The target was the acyl carrier protein of Streptomyces anulatus: MSRTQHLRNMIEEQFLIEFDDELTERSDLFKAGVIDSFGYVQLLSSIEAEFSIQLKDEDFLKDILTSLESIDAFVAKKIAERGDR

The starting binder was a nanobody of 126 residues: EVQLVESGGGLVQPGGSLRLSCAASGFTFSDYGMSWVRQAPGKGLEWIGRIKKDGSTDYNPSLKSLVTISRDNSKNTLYLQMNSLRAEDTATYYCARELIINFPGLGIELVFLRYWGQGTTVTVSS

Structure prediction before any mutation:
């Protein structure tokens, strides 16, 4: 299962939604009402565990990731960094 | 590695007082706000209060008269003073390091308790 599909499944399961023609990989999940501030930090924490990556404080503080596409790009970057798998 | 270790728990009689300590290491203690949270047996987490890096405090209104939070940055230690303890104050007490996350698009600020200690147990019983 690809990273993107894995992340898609995590979001669909955690927030009880399905991505489709109207809620796409580029959709802003906050504006769509899918995710709130609490859900965001829980999602990032789940990503840490699931992909065995270590997030720093700045990763929670810097640019807020609003879509599956941006979250996927972020995880790809973290997996490429030393020590994250 | 961020580490937080609570101590000072134990058995105390109703009406008694107790001071809990939280020893911090692995980060610059003075740069972070800190929180105390408790969990009574079979219950959910209850936020007690926080102390900001500037030393100012905020408390859960229902616990405000019971507790005082302080910090000693020279010892990397957070304290929780509890007075007039009751049976319902029986719980495991945790310290946690805060991370303040701003969501500008939502116009809100989240106090995220990312790192937690293992807890110290307080039992209030005659």
């Amino acid at each position: 299962m690809s990273r993107t599909q894995h992340l898609r499944n995590m979001i669909e399961e955690q927030f009880l939604i399905e991505f489709d023609d109207e809620l796409t990989e580029r959709s802003d999940l906050f504006k769509a009402g899918v995710i709130d501030s609490f859900g965001y930090v829980q999602l990032l924490s789940s990503i840490e565990a699931e992909f065995s990556i270590q997030l720093k404080d700045e990763d929670f503080l810097k640019d807020i990731l609003t879509s599956l596409e941006s979250i996927d790009a972020f995880v790809a970057k973290k997996i490429a960094e030393r020590g994250d798998r | 590695e961020v580490q937080l270790v609570e101590s000072g728990g134990g058995l105390v009689q109703p009406g008694g007082s107790l001071r809990l300590s939280c020893a911090a290491s692995g980060f610059t203690f003075s740069d972070y706000g800190m929180s105390w949270v408790r969990q009574a047996p079979g219950k959910g987490l209850e936020w007690i209060g926080r102390i900001k890096k500037d030393g100012s405090t905020d408390y859960n209104p229902s616990l405000k008269s019971l507790v005082t939070i302080s910090r000693d940055n020279s010892k990397n230690t957070l304290y929780l003073q509890m007075n007039s303890l009751r049976a319902e104050d029986t719980a495991t007490y945790y310290c946690a390091r805060e991370l303040i996350i701003n969501f500008p698009g939502l116009g809100i600020e989240l106090v995220f308790l990312r790192y937690w200690g293992q807890g110290t147990t307080v039992t209030v019983s005659s």

The site was a largely helical surface on which target residues F30, Y40, V41, F60, L61 and I64 offered nonpolar contact, accompanied by the polar S37 and the acidic E48 and D57. The nanobody met it with its third complementarity-determining region (CDR3), placing hydrophobic side chains against the nonpolar residues and arginines against the acids. Residues are numbered sequentially along each chain, not by an antibody convention. All structures and binding outcomes here were computed predictions, not measurements. Each candidate was built on and compared with the incumbent, the best design up to that point.

The first candidate, F112N, was predicted to bind far worse than the starting design. In CDR3, F112 had rested against target V41 and F60, and with asparagine there the nanobody could not be placed with confidence. A small polar amide was probably a poor substitute for an aromatic ring beside these nonpolar residues.

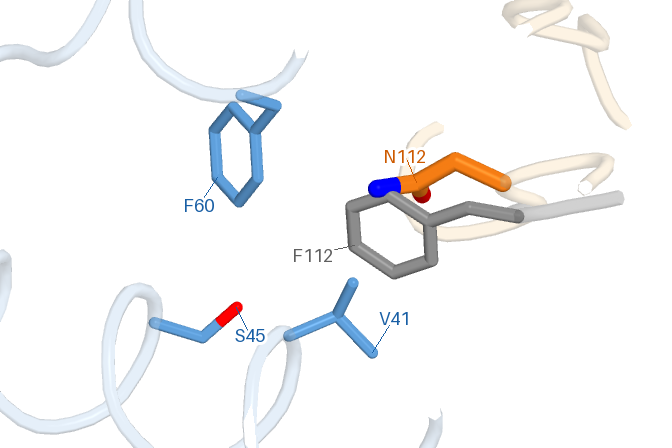
F112N overlaid on the incumbent's pose near target V41, S45 and F60, with the old side chain in gray, the new one in orange and target residues in blue. These views use one predicted model apiece and draw its polar contacts as dashes; the description keeps to bonds found in a majority of the models.

The CDR3 combination R97L/I101L/Y115D was strongly disfavored by the calculation. Binder R97 had formed a salt bridge with target D57, I101 had lain against target F60, and Y115 had only grazed D57. No reliable complex emerged. Removing a positive charge and adding a negative one near an aspartate may have hurt, but the three effects could not be separated.

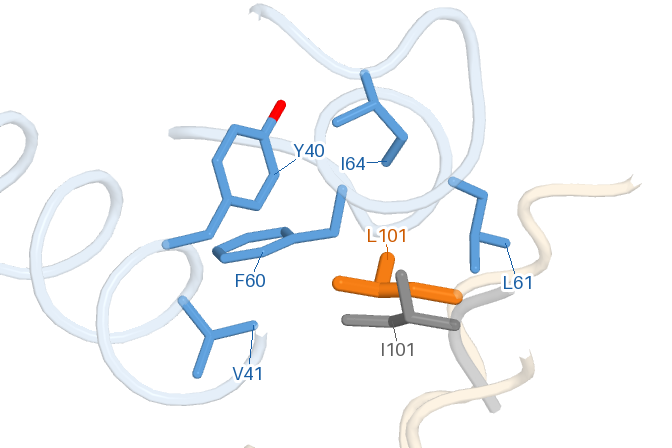
I101L overlaid on the incumbent's pose, with target Y40, V41, F60, L61 and I64.

With F103Y, also in CDR3, predicted binding was worse. The phenylalanine had nestled among target F30, S37, Y40 and I64, whereas the candidate had no dependable placement. Tyrosine adds only a hydroxyl, so this mostly nonpolar niche may have lacked either room or a partner for it.

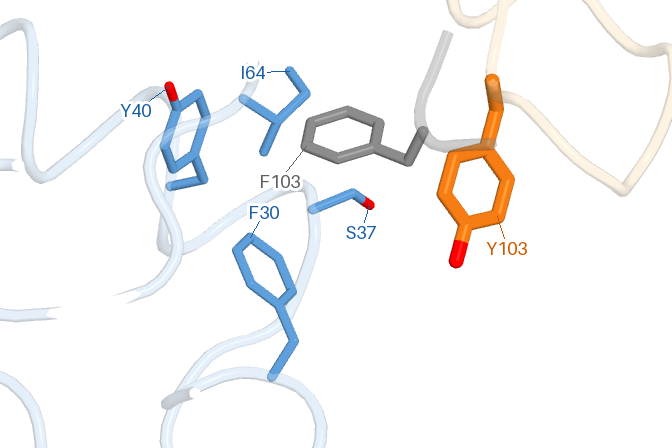
F103Y overlaid on the incumbent's pose, among target F30, S37, Y40 and I64.

The calculation disfavored R114A. This CDR3 arginine had made salt bridges with target E48 and D57, donated a hydrogen bond to the backbone of L55 and leaned on F60. The candidate's binding mode was uncertain, plausibly because alanine has neither the charge nor the reach for those interactions.

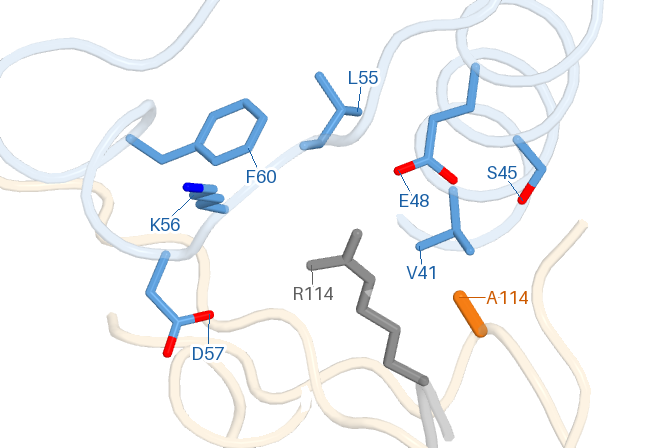
R114A, with target residues including E48, L55, D57 and F60.

L99I left predicted binding about the same and was not kept. Isoleucine at this CDR3 position touched target D57, F60 and L61 just as leucine had, suggesting that either branching pattern fitted. Binder R114 lost its salt bridge to D57, with no evident net cost.

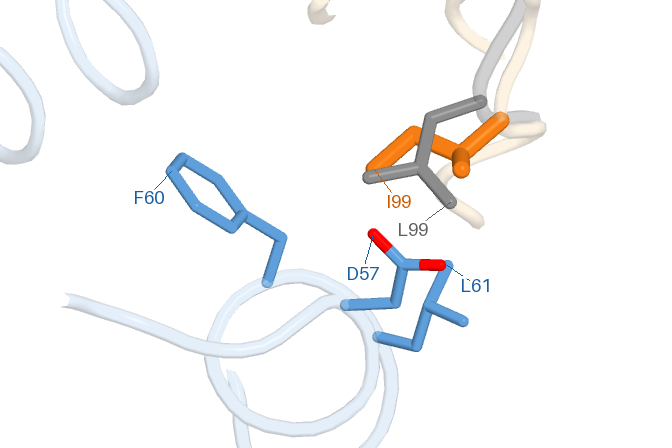
L99I beside target D57, F60 and L61.

The candidate I108E was predicted to bind better and became the incumbent. Isoleucine at this CDR3 position had scarcely reached target S37, whereas glutamate formed a hydrogen bond with it. The gain probably came from exchanging an underused hydrophobic group for an acceptor suited to a serine hydroxyl.

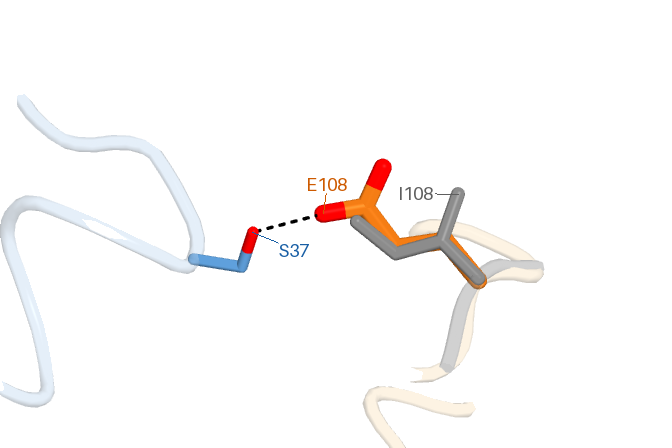
I108E beside target S37.

F112L was disfavored relative to the new incumbent. Leucine still met target V41 and F60, although its smaller, nonaromatic side chain may have covered them less well. The salt bridge from binder R114 to target D57 also disappeared, but the same loss had been tolerated with L99I and was an unlikely explanation on its own.

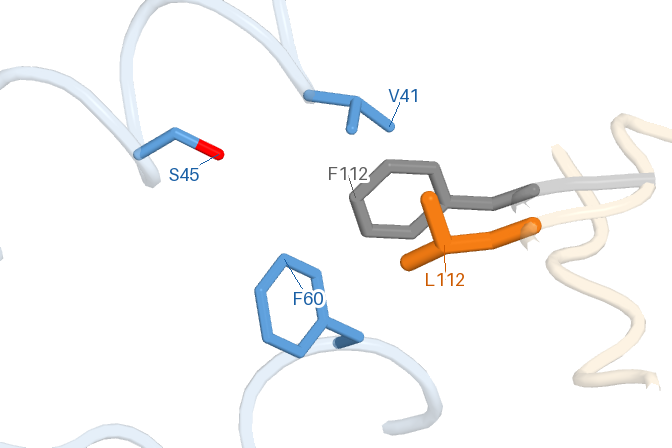
F112L with target V41, S45 and F60.

For F103V, the prediction was much worse binding. The ring's contacts with target F30, S37, Y40 and I64 gave way to a complex that could not be modelled reliably. Valine is hydrophobic but short, which suggested that the position needed size and shape as well as nonpolar character.

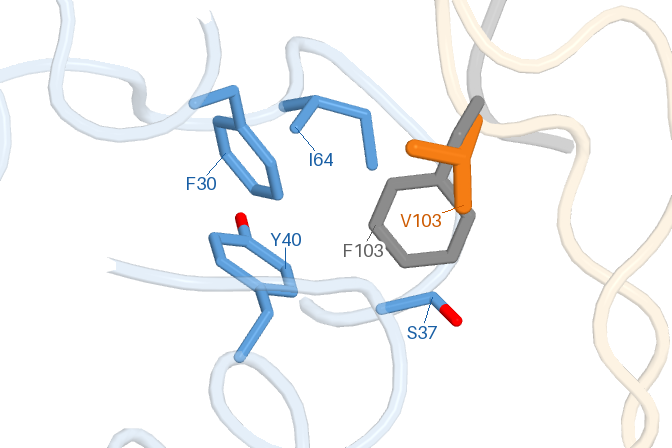
F103V superimposed on the incumbent's pose, with target F30, S37, Y40 and I64.

At the same position, F103H was heavily disfavored, and again no trustworthy arrangement was found. Histidine retains a flat ring, but a smaller and more polar one, which presumably matched target F30, Y40 and I64 less well than phenylalanine had.

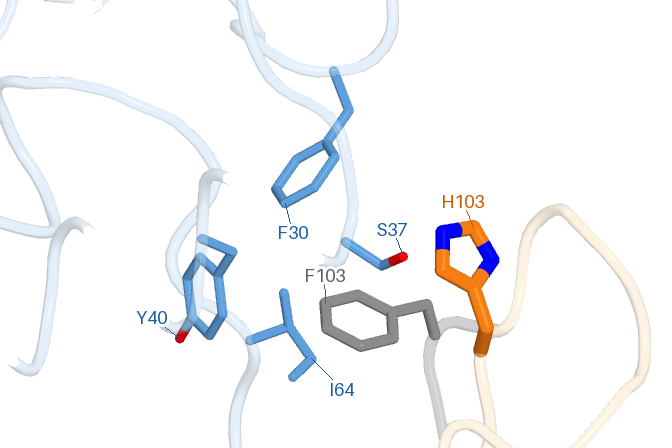
F103H superimposed on the incumbent's pose, with target F30, S37, Y40 and I64.

R114A, now made in the presence of E108, was predicted to bind far worse. Without the arginine's links to target E48, L55, D57 and F60, the nanobody's position was unresolved. The hydrogen bond gained at target S37 evidently could not stand in for them.

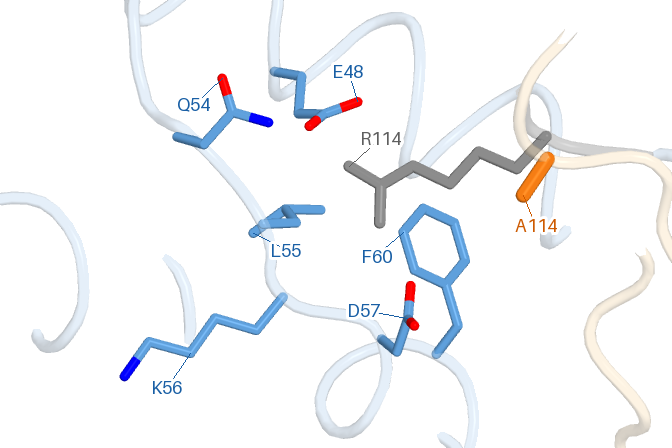
R114A overlaid on the incumbent's pose, with target residues including E48, L55, D57 and F60.

The three CDR3 changes F103V/E108D/L110Y were disfavored together. V103 touched only target F30, giving up S37, Y40 and I64. D108 hydrogen-bonded to the side chain and backbone of target S37 but brought its negative charge close to target D36. Y110 kept leucine's contacts with target S37 and V41 and added F38. The setback was milder than with F103V alone, so the other two changes may jointly have offset part of the missing ring.

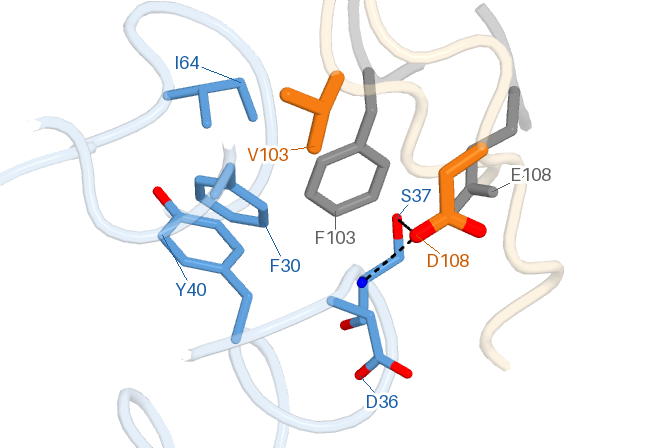
F103V and E108D with target F30, D36, S37, Y40 and I64.

Taken alone, R97L gave worse predicted binding. The salt bridge to target D57 vanished, and leucine found no lasting contact in its place. Elsewhere in the binder, L99 lost target L61 and R114 lost its bridge to D57, while Y115 gained a hydrogen bond to D57. The arginine may thus have helped to position the loop as well as to complement the acid.

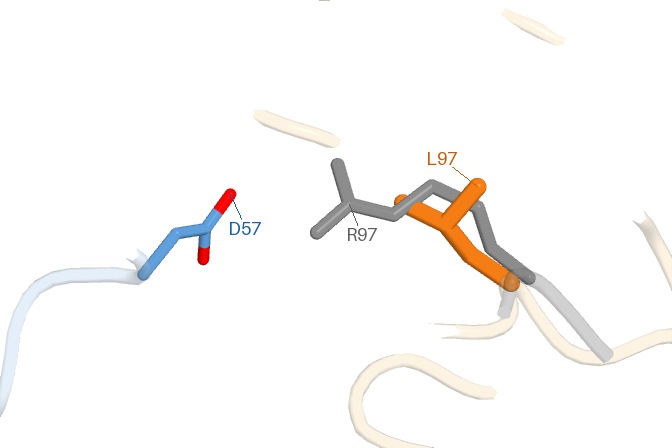
R97L beside target D57.

G105M was favored by the calculation and was carried forward with E108. Glycine at this CDR3 position had made no persistent contact, but methionine lay against target F30 and I64, and the neighboring binder residue L106 added contacts with target D36 and S37. A flexible nonpolar side chain appeared to extend the hydrophobic patch around binder F103.

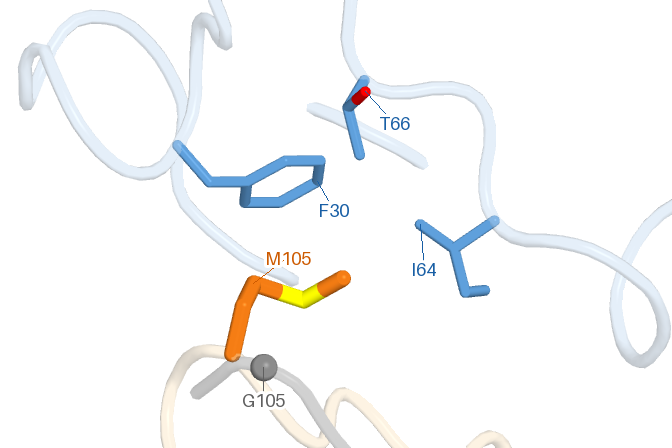
G105M with target F30, I64 and T66.

Against that incumbent, M105Y was predicted to bind worse. Tyrosine gave up the packing against target F30 and I64 and merely brushed D28 and K31. Its rigid ring probably could not settle where methionine had, so bulk alone did not seem to account for the gain over glycine.

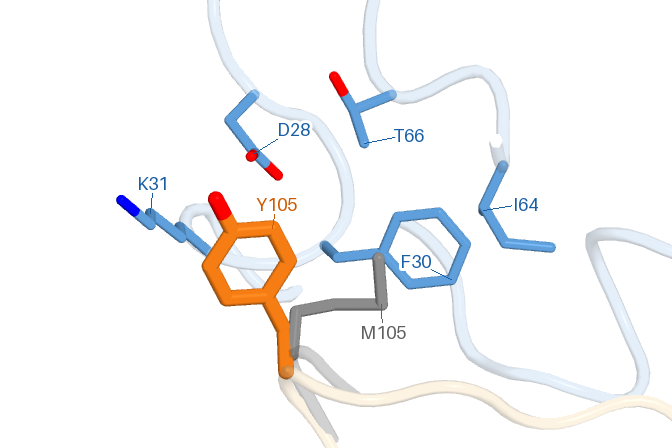
M105Y with target D28, F30, K31, I64 and T66.

When F103Y was made alongside M105 and E108, the calculation disfavored it strongly. Phenylalanine had still occupied the niche formed by target F30, S37, Y40 and I64, and tyrosine again yielded no credible placement. The extra hydroxyl seemed poorly tolerated in both backgrounds.

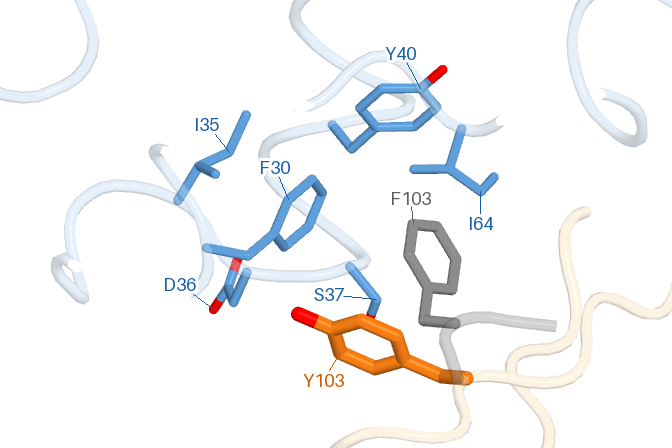
F103Y overlaid on the incumbent's pose, with target F30, I35, D36, S37, Y40 and I64.

The combination D58N/V111I/F112Y was predicted to bind better, and all three changes were kept. Binder positions 58, in CDR2, and 111, in CDR3, had no stable contact with the target before or after. Y112 preserved the ring's packing against target V41 and F60 and added a hydrogen bond to S45. Target D57 gained a hydrogen bond from binder Y115 and lost its salt bridge with R114. The bond to S45 was a plausible source of the gain, but F112Y was never tested alone, and indirect effects of the other changes remained possible.

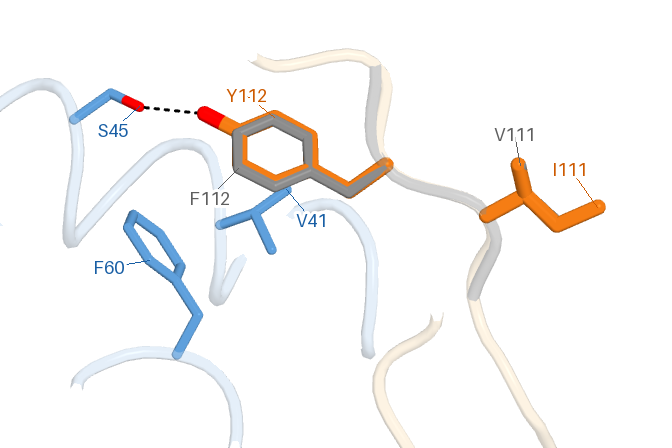
F112Y and V111I with target V41, S45 and F60.

With L99H/I101E/F103M, predicted binding was far worse. The original CDR3 residues had together covered target F30, S37, Y40, D57, F60, L61 and I64, and their replacements produced no well-defined complex. Polar groups facing F60 and the loss of the ring at binder position 103 could each have contributed.

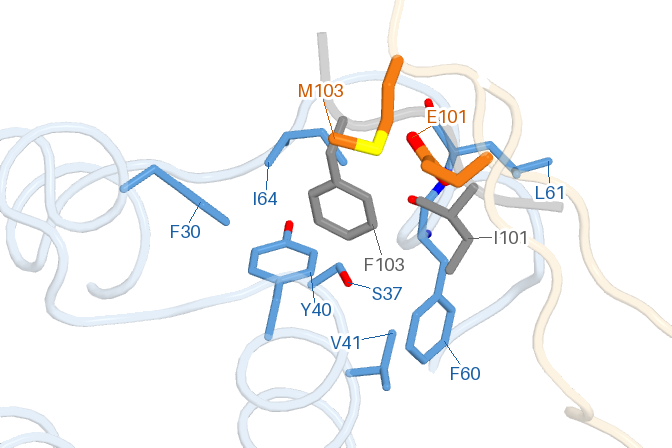
F103M and I101E overlaid on the incumbent's pose, with target F30, S37, Y40, V41, F60, L61 and I64.

The best design of the series carried D58N/G105M/I108E/V111I/F112Y. It was predicted to bind far better than the starting nanobody, and its interface was modelled with confidence. Its sequence was: EVQLVESGGGLVQPGGSLRLSCAASGFTFSDYGMSWVRQAPGKGLEWIGRIKKDGSTNYNPSLKSLVTISRDNSKNTLYLQMNSLRAEDTATYYCARELIINFPMLGEELIYLRYWGQGTTVTVSS

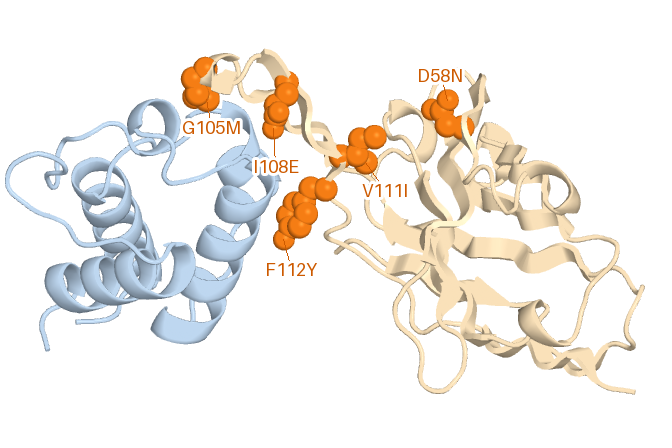
The final complex, with the target in pale blue, the binder in pale orange and the side chains that differ from the start as orange spheres.

Taken together, the predictions favored a CDR3 with a hydrophobic center and polar groups matched to specific partners. At the center, binder F103 faced target F30, Y40 and I64, supported by a flexible methionine at 105 and by L106. Aliphatic side chains at binder positions 99, 101 and 110 covered target F60, L61 and V41, with leucine and isoleucine about equal at 99. Position 112 was best served by an aromatic ring against target V41 and F60, and in the best design its hydroxyl also reached S45. Among the polar positions, the calculation preferred glutamate at 108 for target S37 and arginines at 97 and 114 for target D57 and E48, with binder Y115 also bonding to D57.

The changes to avoid, by the same predictions, were a smaller or more polar residue at 103, loss of the ring at 112, tyrosine at 105 and removal of either arginine. Polar replacements at 99 and 101 were also suspect, although they were tested only in combination. Added polarity appeared to help where it found a partner on the target and left the nonpolar packing intact.